The starting design is a nanobody (VHH) of 119 residues, set against an ASCH domain-containing protein. Every structure here is predicted, and every verdict on binding is drawn from those predictions, with nothing measured.

Target sequence: MGFQTEFNSVCKFKNDQELYELFEYGRGKMVKEGFRVFPTGQKVIAYTPDNVAVAIVRIVGCIAEINFQGEEVTEVEMEFIRKLNEEESRIQTKLAFEMFFGEQKV

Starting nanobody: QVQLVESGGGLVQAGGSLRLSCGASGTIDSFNAIGWYRQASGKQRELVASIIFQGHTFYADSVKGRFTISRDNAKNTVYLQMNSLKPEDTAVYYCKAAEERGGEYYPYWGQGTQVTVSS

Residues are numbered sequentially along each chain, with no antibody scheme applied. The binder sits across a target helix carrying D16, L19, Y20, F23 and E24. Binder residues Y37, S50 and K96 make polar contacts with the target's E24, while CDR2 lies over the rest of that helix and reaches V54 and K83. The backbone of CDR1 hydrogen-bonds to the target's K83, and CDR3 covers Y25, G26 and the strand around F80.

Each design makes changes to the binder in the best design so far, called the incumbent, and is compared with it.

## Design 1: D29→S, F53→K, F58→M

With D29→S in CDR1 and F53→K and F58→M in CDR2, the predicted bond with the target is weaker than in the incumbent. The variant has no reliable placement, so only the old contacts can guide us. F53 lies against the target's F23, V54 and K83, where lysine would bring charge to a largely nonpolar patch. F58 covers the target's D16 and Y20, and D29 bonds to K83 through backbone. No single change can be blamed.

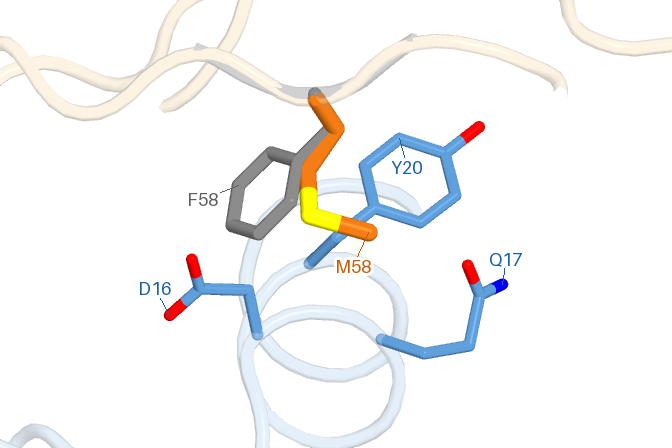
F58→M near the target's D16, Q17 and Y20, with the variant laid onto the earlier pose, the old side chain gray, the new one orange and target residues blue. Each close-up shows one of several predicted models, with close polar atoms joined by dashes; the text goes by what most predictions agree on, which may be fewer bonds.

## Design 2: F58→Y

Put simply, F58→Y is predicted to leave the binder sticking about as before. Tyrosine adds a hydroxyl and could keep the ring contact with the target's D16 and Y20, but the pose is too uncertain to confirm this. The starting design stays.

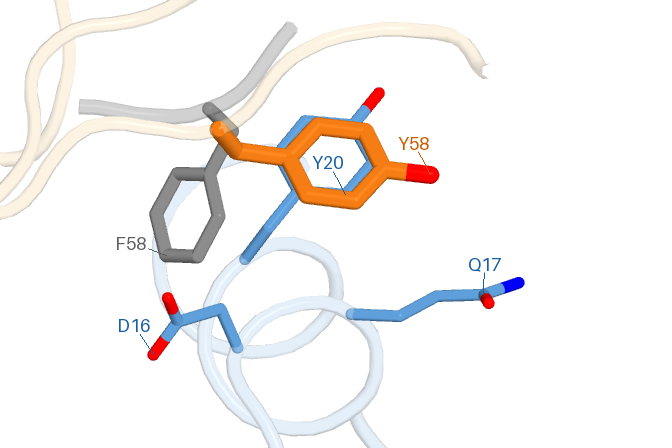
F58→Y beside the target's D16, Q17 and Y20.

## Design 3: K96→M

K96→M in CDR3 renders the modelled binder less sticky toward the target. Lysine forms a salt bridge with the target's E24 and a hydrogen bond to its backbone. Methionine has similar reach but can supply neither, which probably explains the drop, though no dependable pose emerges.

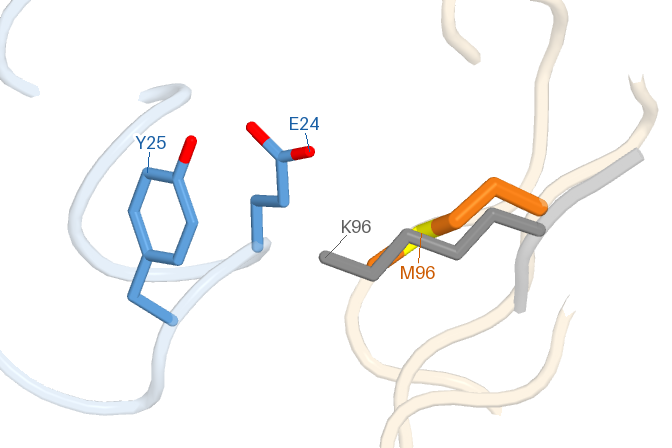
K96→M with the target's E24 and Y25.

## Design 4: K96→H

Predicted binding after K96→H moves neither clearly up nor down. Unlike methionine, histidine can donate a hydrogen bond, so it may still partner the target's E24. Its placement is doubtful, and the incumbent keeps lysine.

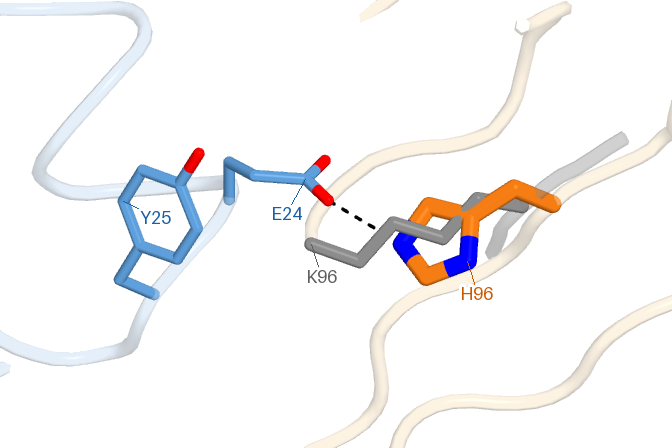
K96→H with the target's E24 and Y25.

## Design 5: S50→F

Following S50→F in CDR2, the binder is expected to bind more weakly. Serine rests on the target's Y20 and hydrogen-bonds to E24. Phenylalanine gives up the hydroxyl and adds a ring that may not fit, an inference with no trustworthy pose to check it against.

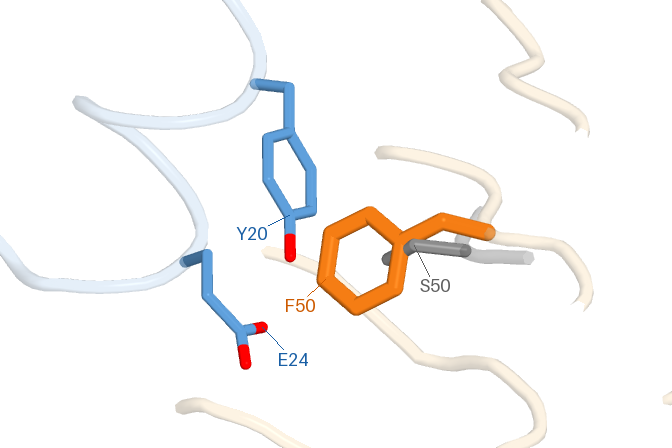
S50→F beside the target's Y20 and E24.

## Design 6: F53→Y, H56→R, F58→Y

With F53→Y, H56→R and F58→Y, all in CDR2, the predicted bond is stronger than in the incumbent. Y53 keeps the old contacts with the target's F23, V54 and K83, adds L84, and hydrogen-bonds to S89 and the L84 backbone. H56 meets only the target's T48, whereas the longer, positive R56 also lies on L19 and forms salt bridges with D16 and D50. Y58 adds the target's Q17, while binder A33 loses touch with F23.

Since F58→Y alone makes little difference, the new polar contacts at 53 and 56 are the likelier source of the gain, though neither is isolated. All three changes carry forward in the new incumbent.

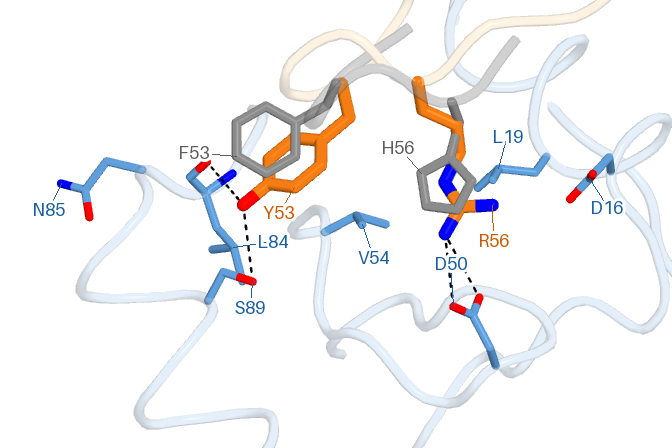
F53→Y and H56→R among the target's D16, L19, D50, V54, L84, N85 and S89.

## Design 7: D29→W, S50→D, Y58→M

D29→W, S50→D and Y58→M are predicted to make the binder stick far less tightly. The complex is unresolved, but aspartate at 50 would put a negative charge beside the target's E24, where serine offers a hydrogen bond. Methionine also removes the ring covering the target's D16, Q17 and Y20, and tryptophan adds bulk near the backbone bond to K83. Any of these could contribute.

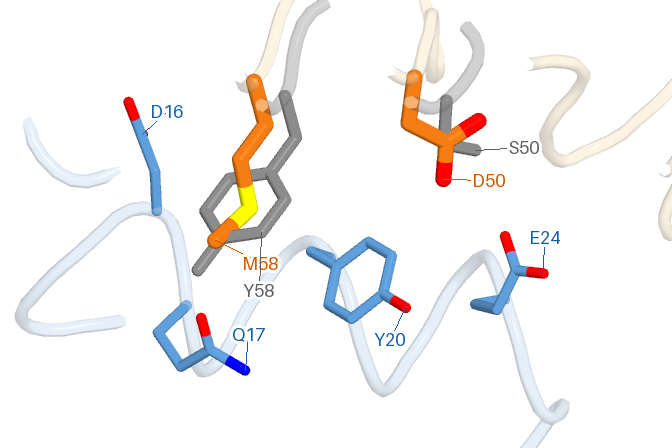
Y58→M and S50→D with the target's D16, Q17, Y20 and E24.

## Design 8: N32→F, Y53→L, Y105→G

N32→F in CDR1, Y53→L in CDR2 and Y105→G in CDR3 render the binder much less sticky in the prediction, with no convincing pose. Leucine cannot make the side-chain hydrogen bonds that Y53 offers the target's L84 and S89. Glycine removes the side chain resting on the target's E24, Y25 and G26, and phenylalanine may crowd F80. Their separate costs are unknown.

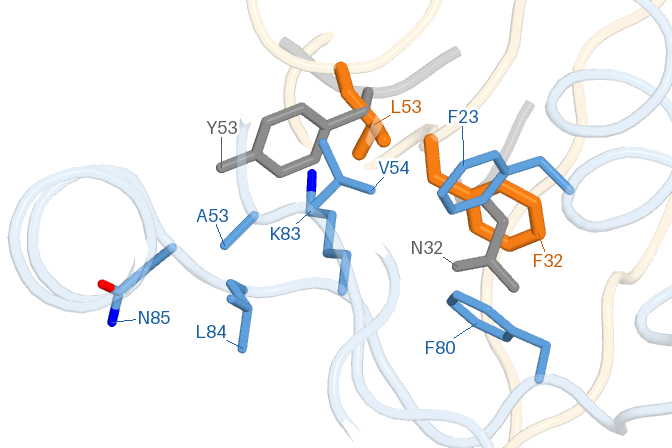
Y53→L and N32→F near the target's F23, V54, F80, K83, L84 and N85.

## Design 9: N32→D

Computed binding after N32→D moves downward relative to the incumbent. Aspartate is about the size of asparagine and lies against the target's F80 just as before. Elsewhere, binder K96 loses some packing against E24, but the contacts do not clearly explain the decline. The change is set aside.

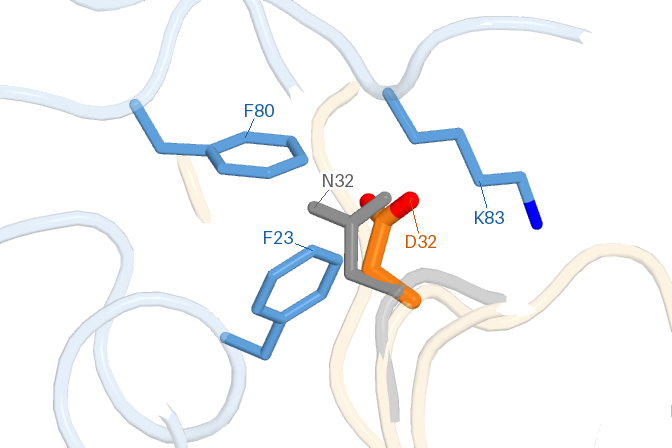
N32→D near the target's F23, F80 and K83.

## Design 10: Y53→W, Y58→D, Y105→F

Following Y53→W, Y58→D and Y105→F, the binder is expected to bind far more weakly, and its position is uncertain. Tryptophan is bulkier than Y53 and lacks the hydroxyl suited to the target's L84 backbone and S89. Aspartate at 58 trades a ring on the target's Y20 for a negative charge near D16. Y105→F looks the mildest chemically, but is not tested alone.

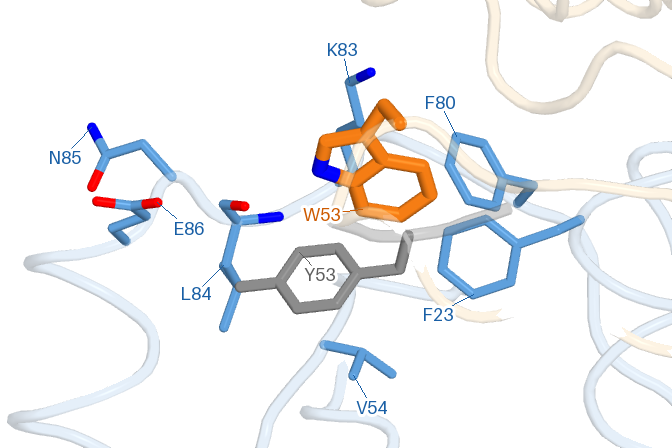
Y53→W laid onto the earlier pose, among the target's F23, V54, K83, L84 and N85.

## Design 11: N32→D, E100→T, Y105→N

With N32→D in CDR1 and E100→T and Y105→N in CDR3, the modelled bond is stronger than in the incumbent. D32 and T100 both keep their predecessors' contact with the target's F80. The smaller N105 stays on the target's Y25 and G26 but no longer reaches E24.

These contacts do not account for the gain. Because N32→D alone is unfavorable, the benefit presumably comes from CDR3 or from the combination, perhaps through removing a negative charge beside the nonpolar F80. This becomes the incumbent, with all three changes kept.

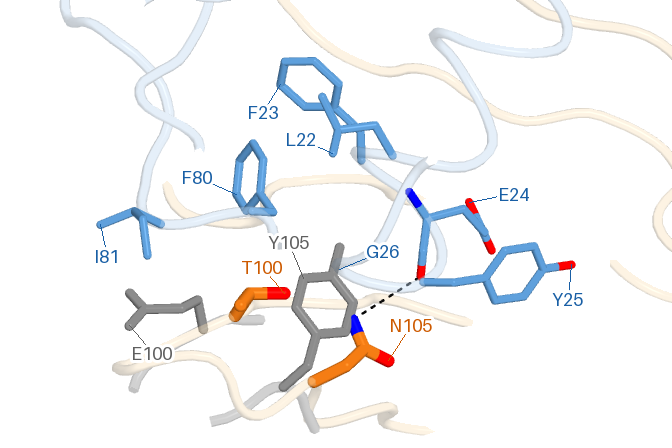
Y105→N and E100→T with the target's F23, E24, Y25, G26, F80 and I81.

## Design 12: A98→I

A98→I in CDR3 is predicted to make the binder stick much less tightly. Alanine sits directly against the target's E24, which several polar binder groups also need to reach. A larger, branched side chain probably crowds that arrangement, although the variant cannot be placed well enough to show a clash.

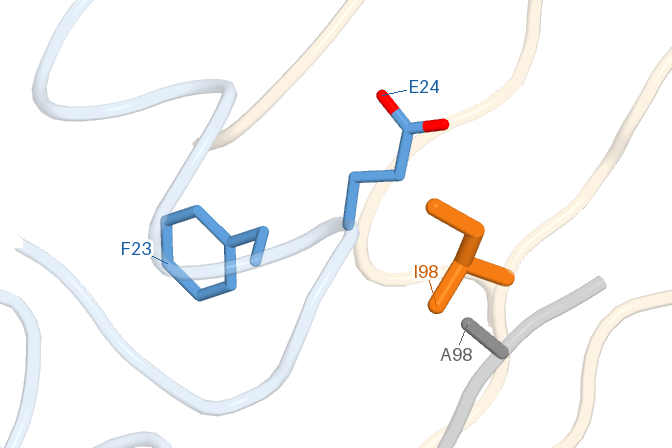
A98→I beside the target's F23 and E24.

## Design 13: I52→V, A98→M, T100→I

I52→V in CDR2, together with A98→M and T100→I, renders the modelled binder far less sticky. Valine shortens the side chain covering the target's L19 and F23, and isoleucine removes a hydroxyl near F80. Methionine again adds bulk beside the target's E24, consistent with limited room at 98. With three changes and no firm pose, that reading is tentative.

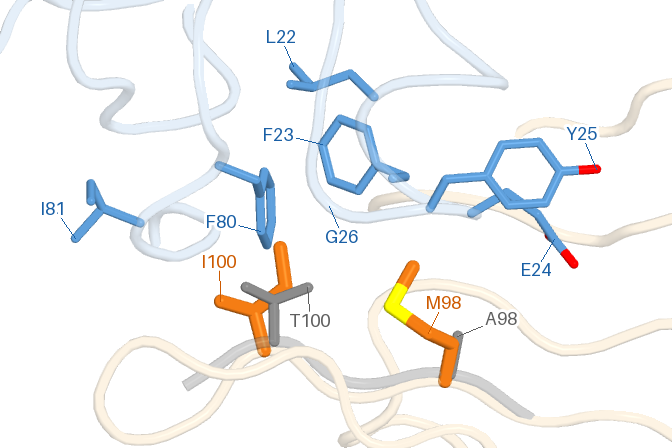
T100→I and A98→M laid onto the earlier pose, near the target's F23, E24, Y25, F80 and I81.

## Design 14: Y53→K, Y58→D, N105→D

Predicted binding after Y53→K, Y58→D and N105→D moves sharply downward, and no credible complex results. Lysine replaces the ring on the target's F23 and V54 and would sit near the like-charged K83. Aspartate at 58 gives up the ring that covers the target's Y20 and, in the incumbent, hydrogen-bonds to Q17. D105 adds negative charge by the target's Y25 and G26. Lost packing and repulsion may both contribute.

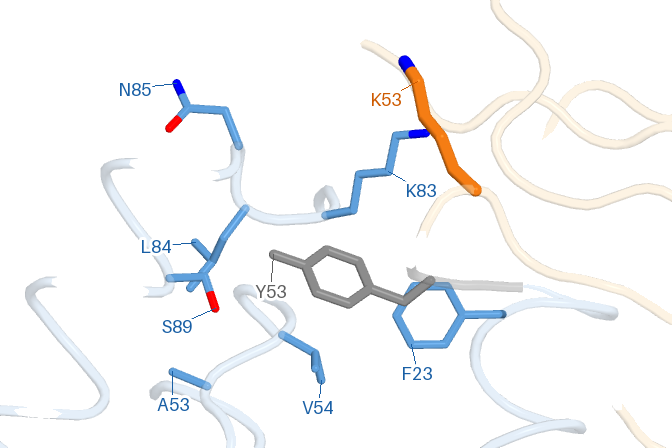
Y53→K laid onto the earlier pose, among the target's F23, V54, K83, L84, N85 and S89.

## Design 15: F31→L, A33→N, Y58→H

Following F31→L and A33→N in CDR1 and Y58→H in CDR2, the binder is expected to bind much more weakly. L31 keeps the backbone bond to the target's K83. H58 retains the target's Y20 and the hydrogen bond to Q17, but loses D16. Where A33 simply rests on the target's E24, N33 hydrogen-bonds to it and touches F23.

Binder I52 gains contact with Y20, but binder S50 loses its hydrogen bond to E24, and Y37 its bond to Y25. The new bond may therefore come at the expense of an established network, though no change is isolated.

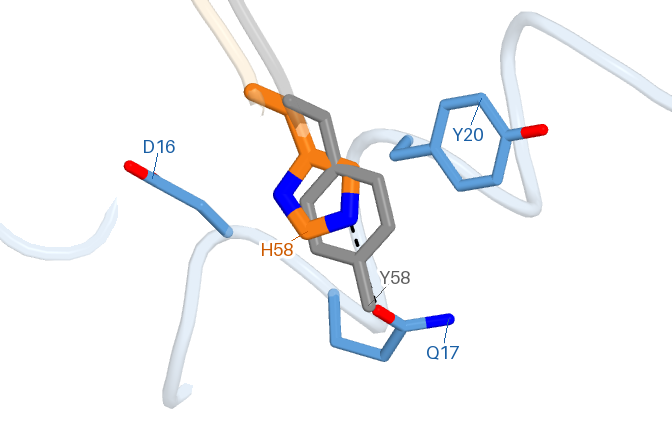
Y58→H beside the target's D16, Q17 and Y20.

## Design 16: D32→M, I52→M, K96→H

With D32→M, I52→M and K96→H, the computed bond is weaker than in the incumbent. Both methionines touch more of the target: M32 adds F23 and K83 to F80, and M52 adds Y20 to L19 and F23. Binder Q54 also gains a hydrogen bond to S89.

Against that, H96 trades the salt bridge with the target's E24 for a hydrogen bond, binder A33 and Y37 stop packing against E24, and F31 loses its backbone bond to K83. Since K96→H alone is roughly neutral in an earlier background, the longer methionines may be shifting the binder off these anchors.

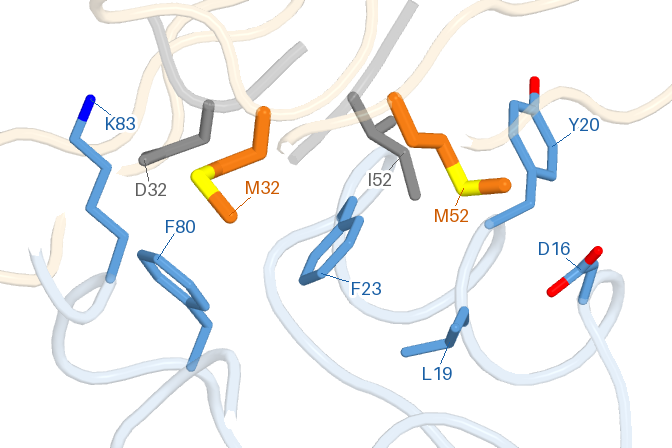
I52→M and D32→M among the target's L19, Y20, F23, F80 and K83.

## Design 17: S50→T

Put simply, S50→T is predicted to make the binder stick more tightly. Threonine rests on the target's Y20 and hydrogen-bonds to E24, just as serine does, so the contacts alone do not explain the gain. Its extra methyl may fill a little space or steady the hydroxyl, without the bulk of phenylalanine or the charge of aspartate. The change is kept.

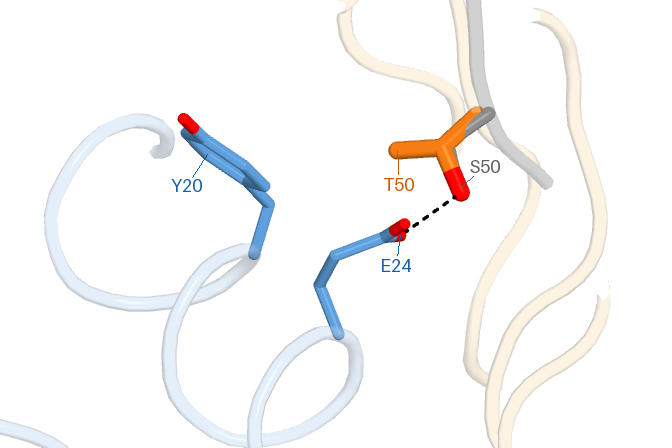
S50→T beside the target's Y20 and E24.

## The resulting design

Design 17 is the best overall, carrying N32→D, S50→T, F53→Y, H56→R, F58→Y, E100→T and Y105→N. Its predicted binding is far better than that of the start, and its interface is modelled with confidence.

Final nanobody: QVQLVESGGGLVQAGGSLRLSCGASGTIDSFDAIGWYRQASGKQRELVATIIYQGRTYYADSVKGRFTISRDNAKNTVYLQMNSLKPEDTAVYYCKAAETRGGENYPYWGQGTQVTVSS

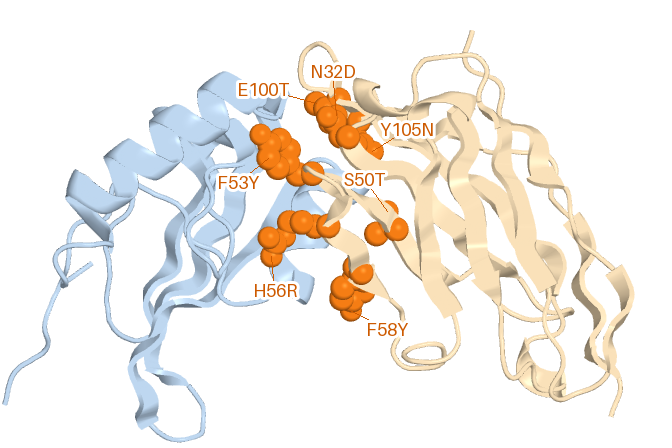
The whole final complex, with the target pale blue, the binder pale orange and side chains that differ from the start as orange spheres.

## What this target wants

The predictions favor a close polar fit around the target's E24. Binder Y37, T50 and K96 supply the hydrogen bonds and salt bridge, while A33 and A98 stay small beside them. Position 50 does best with a small hydroxyl-bearing side chain, preferably threonine, and 96 with a hydrogen-bond donor, preferably lysine.

Along CDR2, the favored set is isoleucine at 52 over the target's L19 and F23, tyrosine at 53 spanning F23 and V54 to the L84 and N85 backbone, arginine at 56 between D16 and D50, and an aromatic ring at 58 on Y20. Every design that replaces either tyrosine fares worse, though always alongside other changes.

At the edges, the predictions favor keeping the backbone bonds from binder 29 and 31 to the target's K83. D32 and T100 by the target's F80, and N105 by Y25 and G26, are supported only as a group. The changes to avoid are bulk at 50 or 98, a nonpolar residue at 96 and, more tentatively, acids facing the target's D16 or E24, lysine at 53, and extra contacts that cost the existing bonds to E24 and K83.